The starting design is an 81-residue minibinder set against a zinc-ribbon domain-containing protein from Slackia, or possibly one domain of it.

Target sequence: MCPRFRFGSKRPDVARQLDPELNGGLRAEDLHAHAGAMVWWRGPCDHVWREKASMRSTRVDDSCPYCKNRKLLRGFIDLATTHPDIAAMWYPRMNKRLKPTGVQAVSRKLAWWRGACGHVYRMTVRDRVRAKPGYCPYCSGRKRPERPTRLD

Starting binder sequence: QNQDEDDEDYYLIYLLEVGDDTPLFEIRKGKKKRFRFKFKGSKKEFIELYREFAEKGGSEEAMREVLREHPNLELLEEYVQ

A model of the two together, with the target as the first chain:
């Protein structure tokens, strides 16, 4: 094979992302840059995906597909963009790394909220979006506070 | 519970390709691909479409209704599960 058609020669910048264990020891120097077969990749983000070598070698944006979707989600269809009033109830201190810019309104991930009542409670994002704006499980009498609502 | 307790078994929209006028989207239920479509329209129009989907509960029925009826959507694939 002509060296200029070896994936490792054409795209040395991402060659290390070809996962050797998932690909049975396949090396970038032995992979044709225009191969149509699906192979496994591992990004610096530690995400793993299958993609054709031909697509990998030619695409303009080399981002991991999962990280790219999170970047493109932000400012487009993230909760903070689509439902800013719901995102305003987000209680960041209890949500650690999870942010309203990192979820969609239909997400079933549990998140911590603080309503106008001052209570802090846990609901899925989807349920919070579908609930009445003033709904709070403690004001409705369904739950007792797990922590004082005036923490901090 | 499994290691992916933050993995959610519901429909999410993923942007696969950024296009000038026709970005490519894919809808997944967890890790399973369900629909792939293109949208031709403004960002504001897409956000309004997404709000309708989300307020209907983000169900498969809500997604099919939106995908079939919206004039700016081109449904490319529907994956059978």

The binder's first strand forms backbone hydrogen bonds with the target's Asn69 and Gln104. Its second helix lies across the target's Phe76, Ile77, Thr82, His83 and Val106, and its loops reach the target's Arg108 and Arg126. Every structure and outcome here is a model's prediction, untested by experiment. Each candidate mutates the binder, starting from the best design so far.

## Candidate 1

What does isoleucine do in place of Ala54, a second-helix residue that grazes the target's His83, Ala105, Val106 and Arg130?

The candidate is inferior by the score, and the model cannot place it reliably. There may be too little room for a larger, branched side chain.

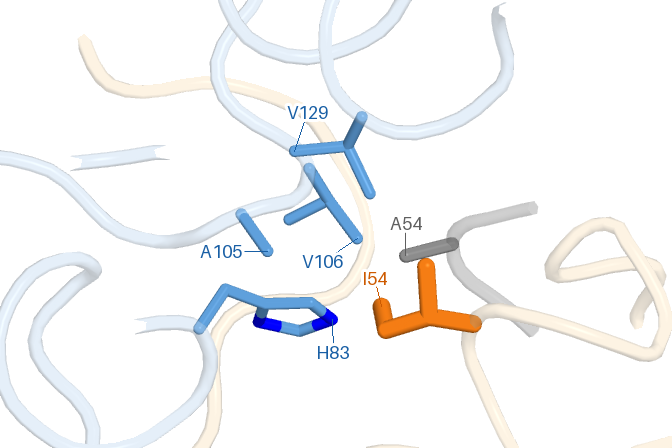
Isoleucine replaces Ala54 near the target's His83, Ala105, Val106 and Val129, with the old side chain gray, the new orange and target residues blue. Only one of the repeated predictions is pictured each time, with dashes for its possible hydrogen bonds; only those that persist from model to model count as bonds in the text.

## Candidate 2

Loop residue Tyr10 rests on the target's Val106, Ser107 and Arg108, while strand residue Leu15 touches its Leu72 and bonds through the backbone to its Asn69. What follows from methionine in place of Tyr10, glutamate in place of Leu15 and leucine in place of Ala54?

Binding is less likely, by the model, and the pose is uncertain. Charge beside Leu72 or crowding at position 54 could be responsible, but the mutations cannot be separated.

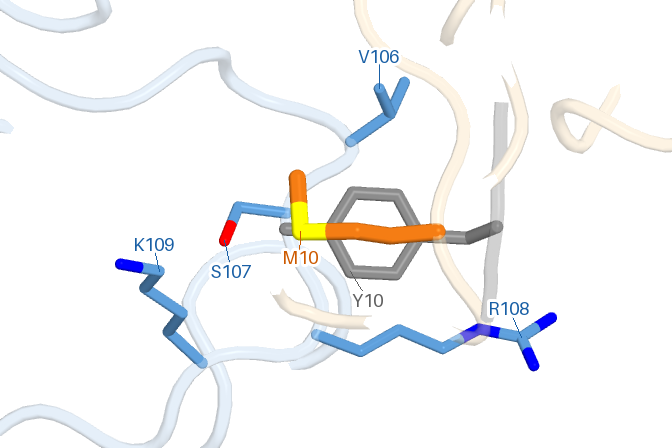
Methionine replaces Tyr10, overlaid on the earlier pose by the target's Val106, Ser107, Arg108 and Lys109.

## Candidate 3

Loop residue Glu8 has no lasting partner, whereas Lys43, in the second helix, touches the target's Phe76 and hydrogen-bonds to its Gly75 backbone. How does arginine in place of Glu8 fare with tyrosine in place of Lys43 and isoleucine in place of Ala54?

By the score it is inferior, with no dependable pose. Ile54 was a setback alone, so the other mutations cannot be judged.

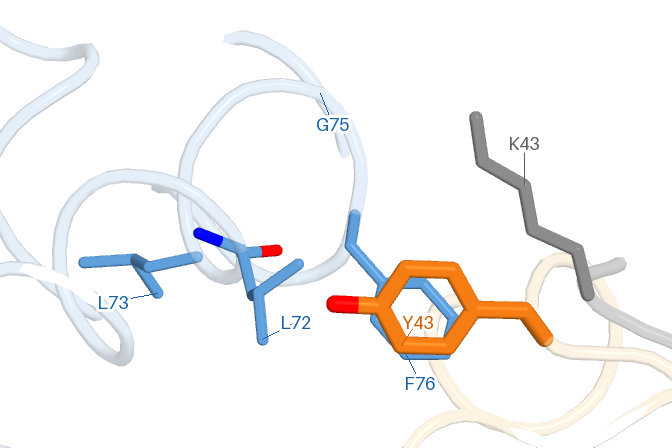
Tyrosine replaces Lys43, overlaid on the earlier pose near the target's Leu72, Gly75 and Phe76.

## Candidate 4

Glu55, in the second helix, brushes the target's His83 and Arg130. What happens with isoleucine in its place?

The model rates binding less likely and finds no convincing arrangement. These polar neighbors probably suit a carboxylate better than a hydrocarbon.

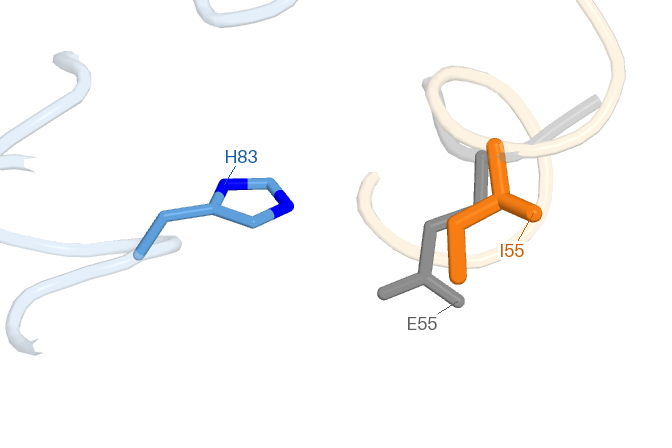
Isoleucine replaces Glu55 beside the target's His83.

## Candidate 5

In the second helix, Phe46 covers the target's Phe76 and Ile77. Tyr50 touches the target's Ile77, Thr82 and Gln104, hydrogen-bonding to Gln104 and the Ala105 backbone. What comes of glutamine in place of Glu8, leucine in place of Phe46 and threonine in place of Tyr50?

The result is far inferior by the score, and its placement is unresolved. Shrinking both aromatics plausibly hollows out the interface, though no mutation is isolated.

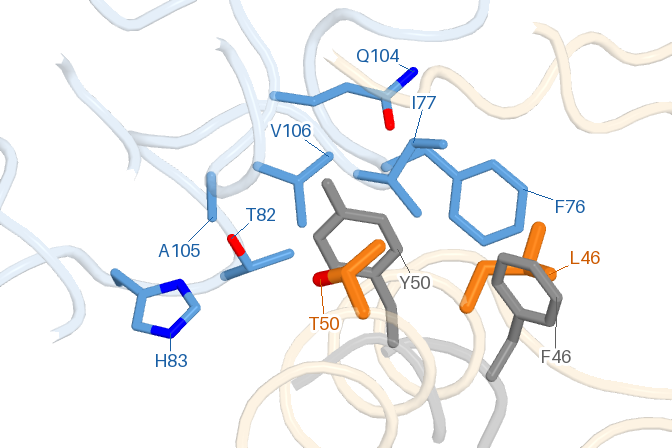
Leucine replaces Phe46 and threonine replaces Tyr50, overlaid on the earlier pose by the target's Phe76, Ile77, Thr82 and Gln104.

## Candidate 6

What about lysine alone in place of Phe46, the ring against the target's Phe76 and Ile77?

This candidate is less likely to bind, by the model, which cannot settle on a pose. Burying a charge against that nonpolar patch is probably costly.

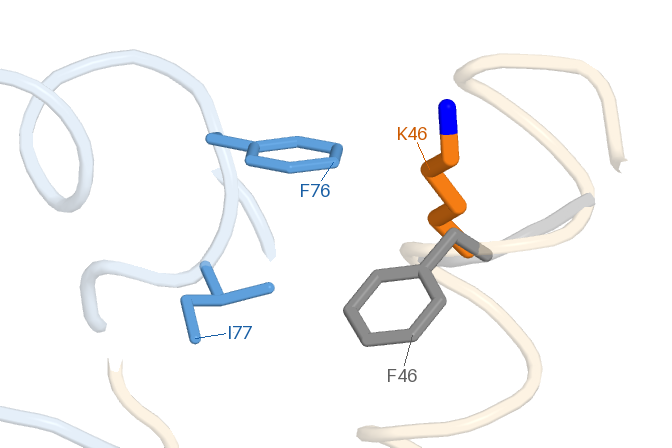
Lysine replaces Phe46, overlaid on the earlier pose by the target's Phe76 and Ile77.

## Candidate 7

Tyr10 lies along the target's Val106 to Arg108, and Gly19, in the first strand, has no regular partner. What is the effect of glutamate in place of Tyr10 and asparagine in place of Gly19?

The score is about level, and neither is kept. Glu10 touches and hydrogen-bonds to the target's Ser107, perhaps offsetting the lost ring, while Asn19 finds no partner.

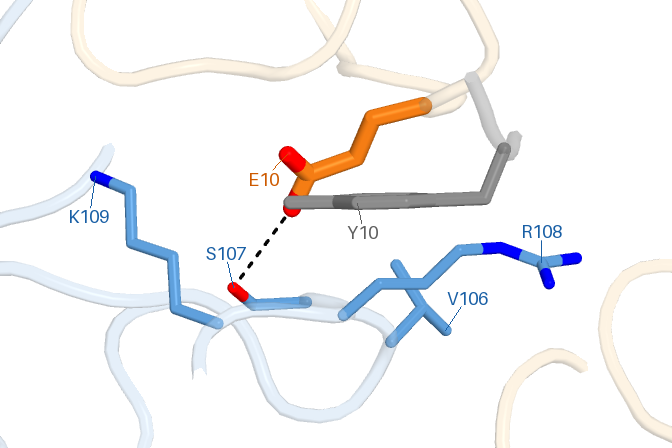
Glutamate replaces Tyr10 beside the target's Val106, Ser107, Arg108 and Lys109.

## Candidate 8

Lys56, late in the second helix, makes no consistent contact with the target. How does arginine do in its place?

It is superior by the score and becomes the best design so far. Arg56 only skims the target's Arg130, which hardly explains the gain.

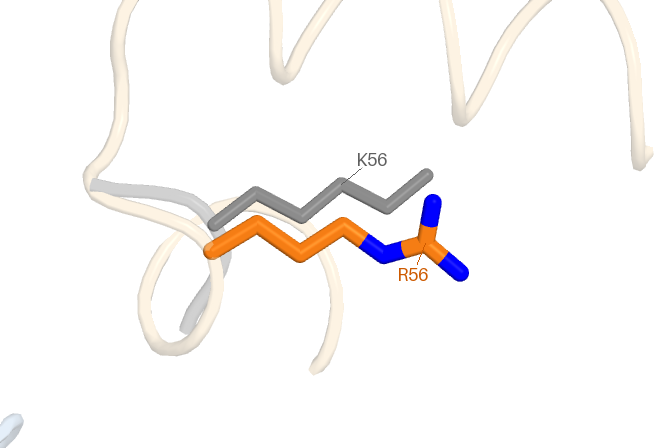
Arginine replaces Lys56, with no target residue close enough to draw.

## Candidate 9

Tyr50 now touches the target's Ile77, Thr82 and Gln104, hydrogen-bonding to the last. What changes with tryptophan in its place?

Binding is about as likely, by the model, so tyrosine stays. Trp50 keeps Ile77 and Thr82 but gives up Gln104. The binder shifts, its Tyr11 gaining a backbone bond to Gln104 while its Phe46 leaves Ile77, among other trades. A large aromatic ring may matter more here than the hydroxyl.

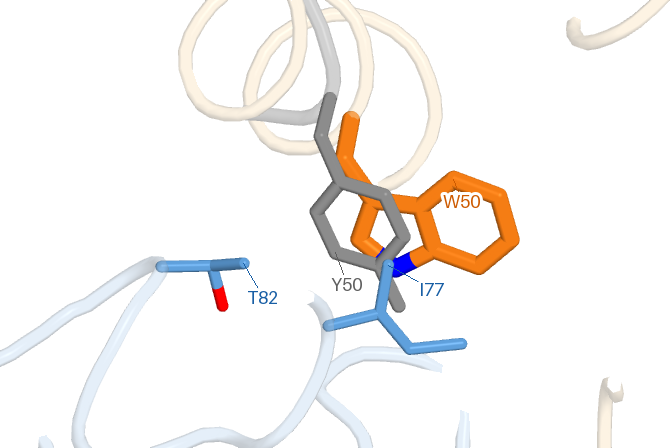
Tryptophan replaces Tyr50 by the target's Ile77 and Thr82, with the old binder overlaid on the new pose.

## Candidate 10

Asp6, in the first helix, holds nothing steadily, while the backbone of loop residue Gly57 hydrogen-bonds to the target's Arg126. What results from asparagine in place of Asp6 and alanine in place of Gly57?

The model finds binding far less likely and offers no trustworthy pose. The loop may need glycine's flexibility to reach Arg126, although losing the aspartate could also matter.

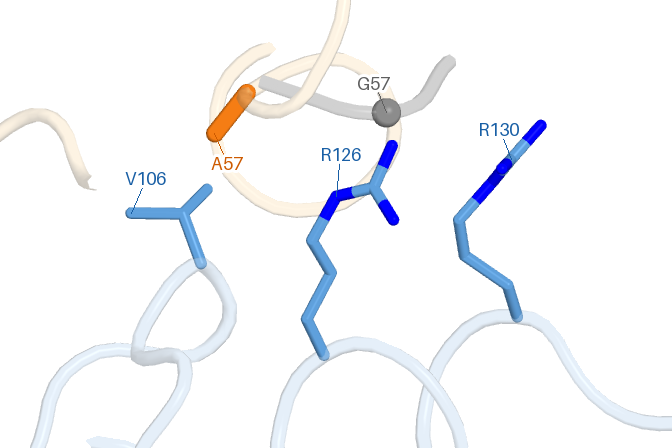
Alanine replaces Gly57, overlaid on the earlier pose near the target's Val106, Arg126 and Arg130.

## Candidate 11

Tyr10 now only grazes the target's Val106, as strand residue Tyr14 does its Asn69. Arg51, in the second helix, touches the target's Thr82 and His83 and bonds to the Thr82 backbone. What about phenylalanine in place of Tyr10, leucine in place of Tyr14 and threonine in place of Arg51?

By the score this is far inferior, and the pose is doubtful. Threonine is probably too short to do arginine's job, but the other mutations may contribute.

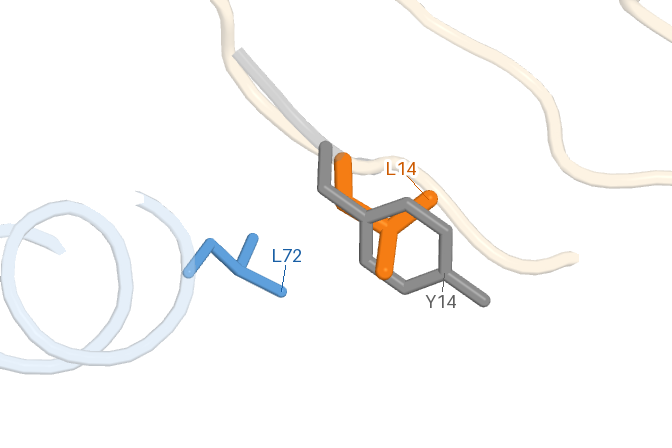
Leucine replaces Tyr14, overlaid on the earlier pose near the target's Leu72.

## Candidate 12

Strand residue Ile13 now just brushes the target's Asn69, Gly19 is free, and Phe53, in the second helix, rests on the target's Val106. How does leucine in place of Ile13 fare with lysine in place of Gly19 and tryptophan in place of Phe53?

Binding is more likely, by the model, and all three carry forward. In a shifted pose, Leu13 meets Ile77 and bonds through its backbone to Gln104, as Ile13 did originally. Trp53 stays on Val106, Lys19 has no partner, and the binder's Tyr14 reaches the target's Arg70. A better-seated strand may help, but no single mutation can be credited.

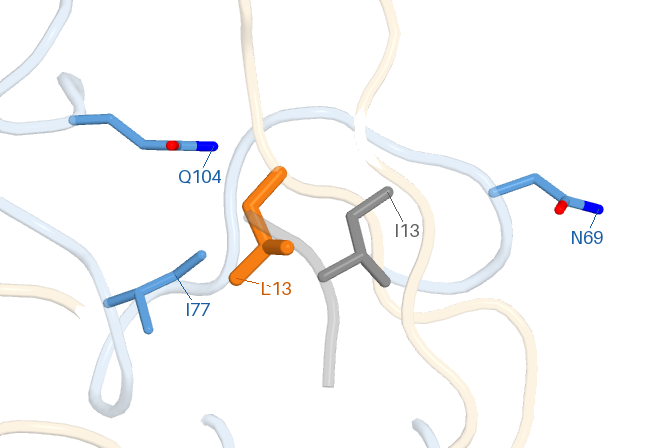
Leucine replaces Ile13 among the target's Asn69, Ile77 and Gln104.

## Candidate 13

Lys43 still lies against the target's Phe76 and bonds to its Gly75 backbone. What does glutamate do in its place?

The candidate is far inferior by the score. Glu43 still touches Phe76, but the bond disappears and the binder moves. A carboxylate facing a backbone carbonyl may be repelled, which would be worse than merely losing a bond.

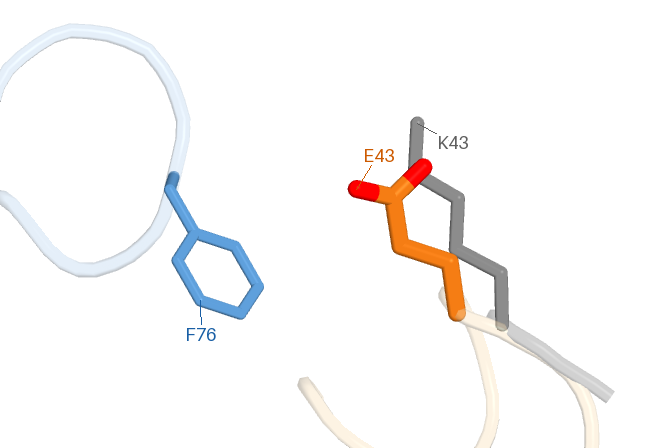
Glutamate replaces Lys43 by the target's Phe76, with the old binder overlaid on the new pose.

## Candidate 14

Ser59, in the loop after the second helix, has no stable target contact. What follows from aspartate in its place?

The model makes this more likely to bind, and it is kept. Asp59 has no partner either, but the pose moves: the binder's Leu15 gains the target's Leu72, and its Tyr14 leaves Arg70. Distant attraction to this arginine-rich target is possible, though the contacts do not establish a cause.

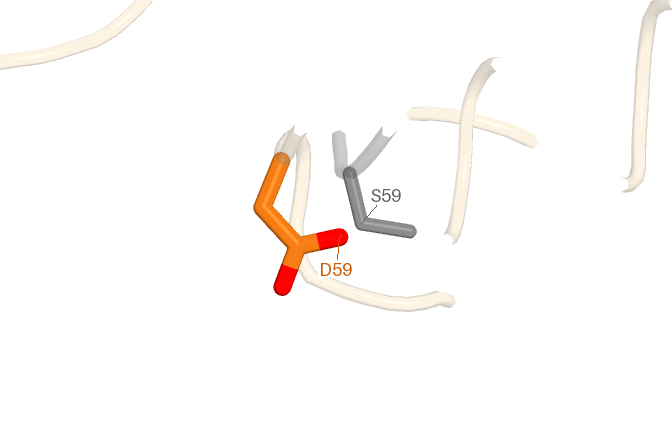
Aspartate replaces Ser59, with no target residue within drawing range.

## Candidate 15

Asp7, in the first helix, lightly touches the target's Ser107, Arg108 and Lys109. How does glutamate compare in its place?

The two are about equal by the score, so aspartate remains. Glu7 keeps the charge without any lasting contact, suggesting those light touches matter little.

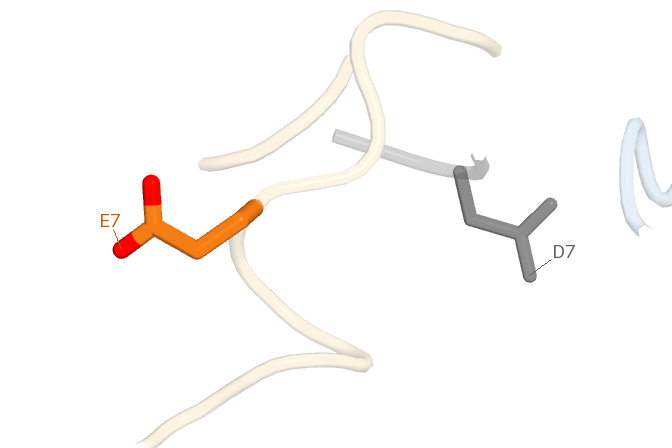
Glutamate replaces Asp7, with the old binder overlaid on the new pose and no target residue near enough to draw.

## Candidate 16

Thr22 and Pro23, in the second strand, have no regular target partners. What happens with glutamate in place of Thr22 and isoleucine in place of Pro23?

The pair is superior by the score and carries forward. Glu22 stays free, while Ile23 settles on the target's Phe76. As the binder shifts, its Leu15 gains Phe76, Ile77 and a backbone bond to Asn69; its Phe25 leaves Phe76, and its Lys43 loses the Gly75 bond. Better nonpolar cover of Phe76 is a plausible reason, though neither mutation is tried alone.

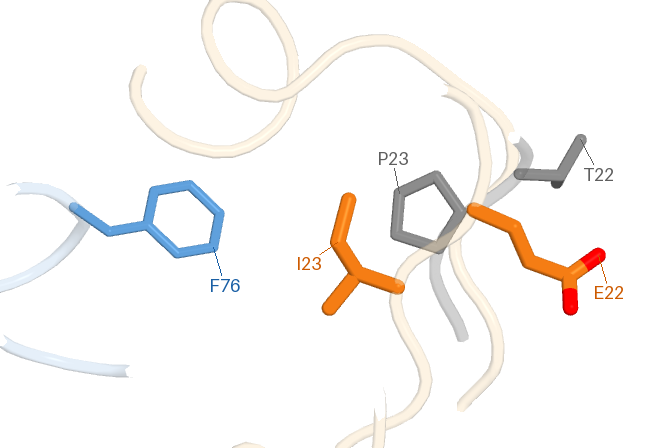
Glutamate replaces Thr22 and isoleucine replaces Pro23 near the target's Phe76.

## Candidate 17

Lys32 and Lys38, in the third strand, and loop residue Ser42 all lack steady target contacts. What about serine in place of Lys32, arginine in place of Lys38 and asparagine in place of Ser42?

By the model, the chance of binding hardly changes, and none is kept. The new residues also stay unengaged. The binder's Tyr10 gains the target's Val106, while its Tyr50 loses Val106 and its Val18 loses Leu72.

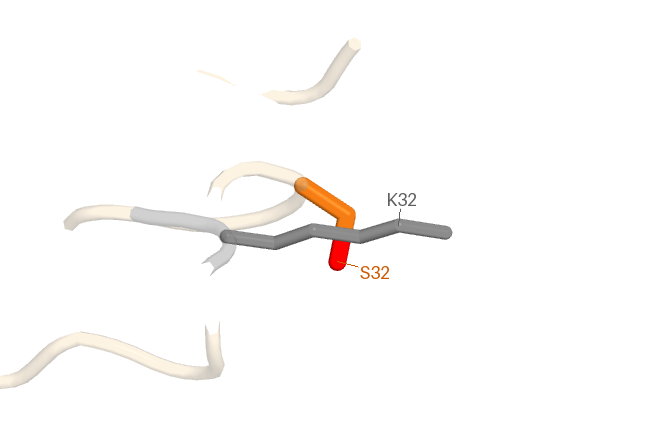
Serine replaces Lys32, with no target residue close enough to show.

## Candidate 18

Loop residue Asp20 does not regularly meet the target. What does proline do in its place?

The score is essentially unchanged, and aspartate stays. Pro20 has no partner, and the binder's Val18 again leaves the target's Leu72, apparently at little cost.

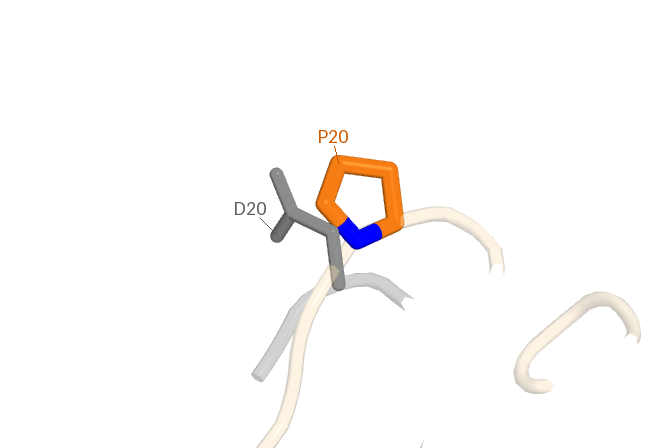
Proline replaces Asp20, with no target residue near enough to include.

## Candidate 19

How does asparagine fare alone in place of Ser42, which sits free in its loop?

It is comparable by the score and is not adopted. Asn42 makes no lasting contact, and Val18 once more slips off the target's Leu72.

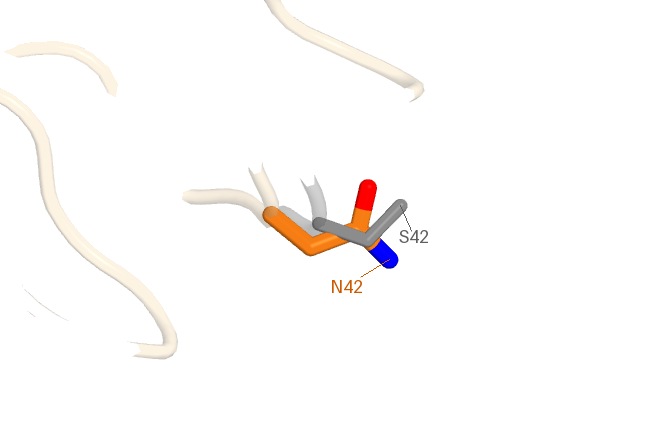
Asparagine replaces Ser42, with no target residue close enough to draw.

## What the predictions favor

The best design overall is candidate 16, far superior to the start by the score and with a confidently modelled interface. It carries Leu13, Lys19, Glu22, Ile23, Trp53, Arg56 and Asp59.

Final binder sequence: QNQDEDDEDYYLLYLLEVKDDEILFEIRKGKKKRFRFKFKGSKKEFIELYREWAERGGDEEAMREVLREHPNLELLEEYVQ

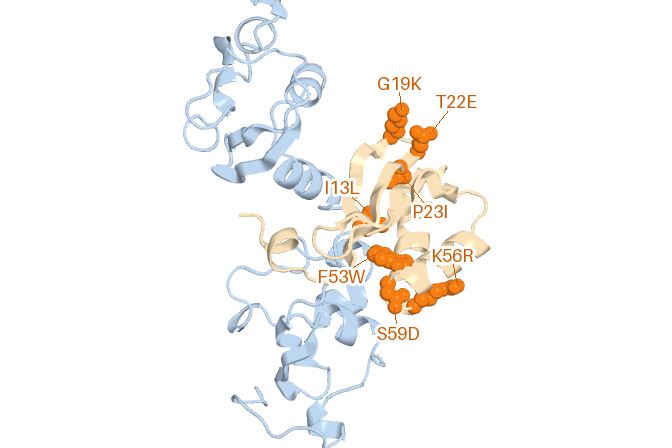
The final complex shows the target in pale blue and the binder in pale orange, with side chains that differ from the start as orange spheres.

The predictions favor nonpolar cover for the target's Leu72, Phe76 and Ile77, supplied by the binder's Leu13, Leu15, Val18, Ile23, Phe46 and Ile47. Backbone bonds from Leu13 and Leu15 hold the first strand to the target's Gln104 and Asn69. The second helix carries a large aromatic at position 50, tyrosine or tryptophan, against the target's Ile77 and Thr82, and another at 53 against Val106.

Around that core, the favored binder has lysine at 43, arginine at 51 reaching the target's Thr82 and His83, glutamate at 55 bonding to His83, and glycine at 57 meeting Arg126. Arg56 and Asp59 each help without clear direct contacts, while positions 7, 20 and 42 tolerate the replacements tried.

The predictions argue against lysine at 46, glutamate at 43, and isoleucine at 54 or 55. Less certainly, because these mutations came in groups, they also discourage shortening Tyr50 or Arg51 and replacing Gly57.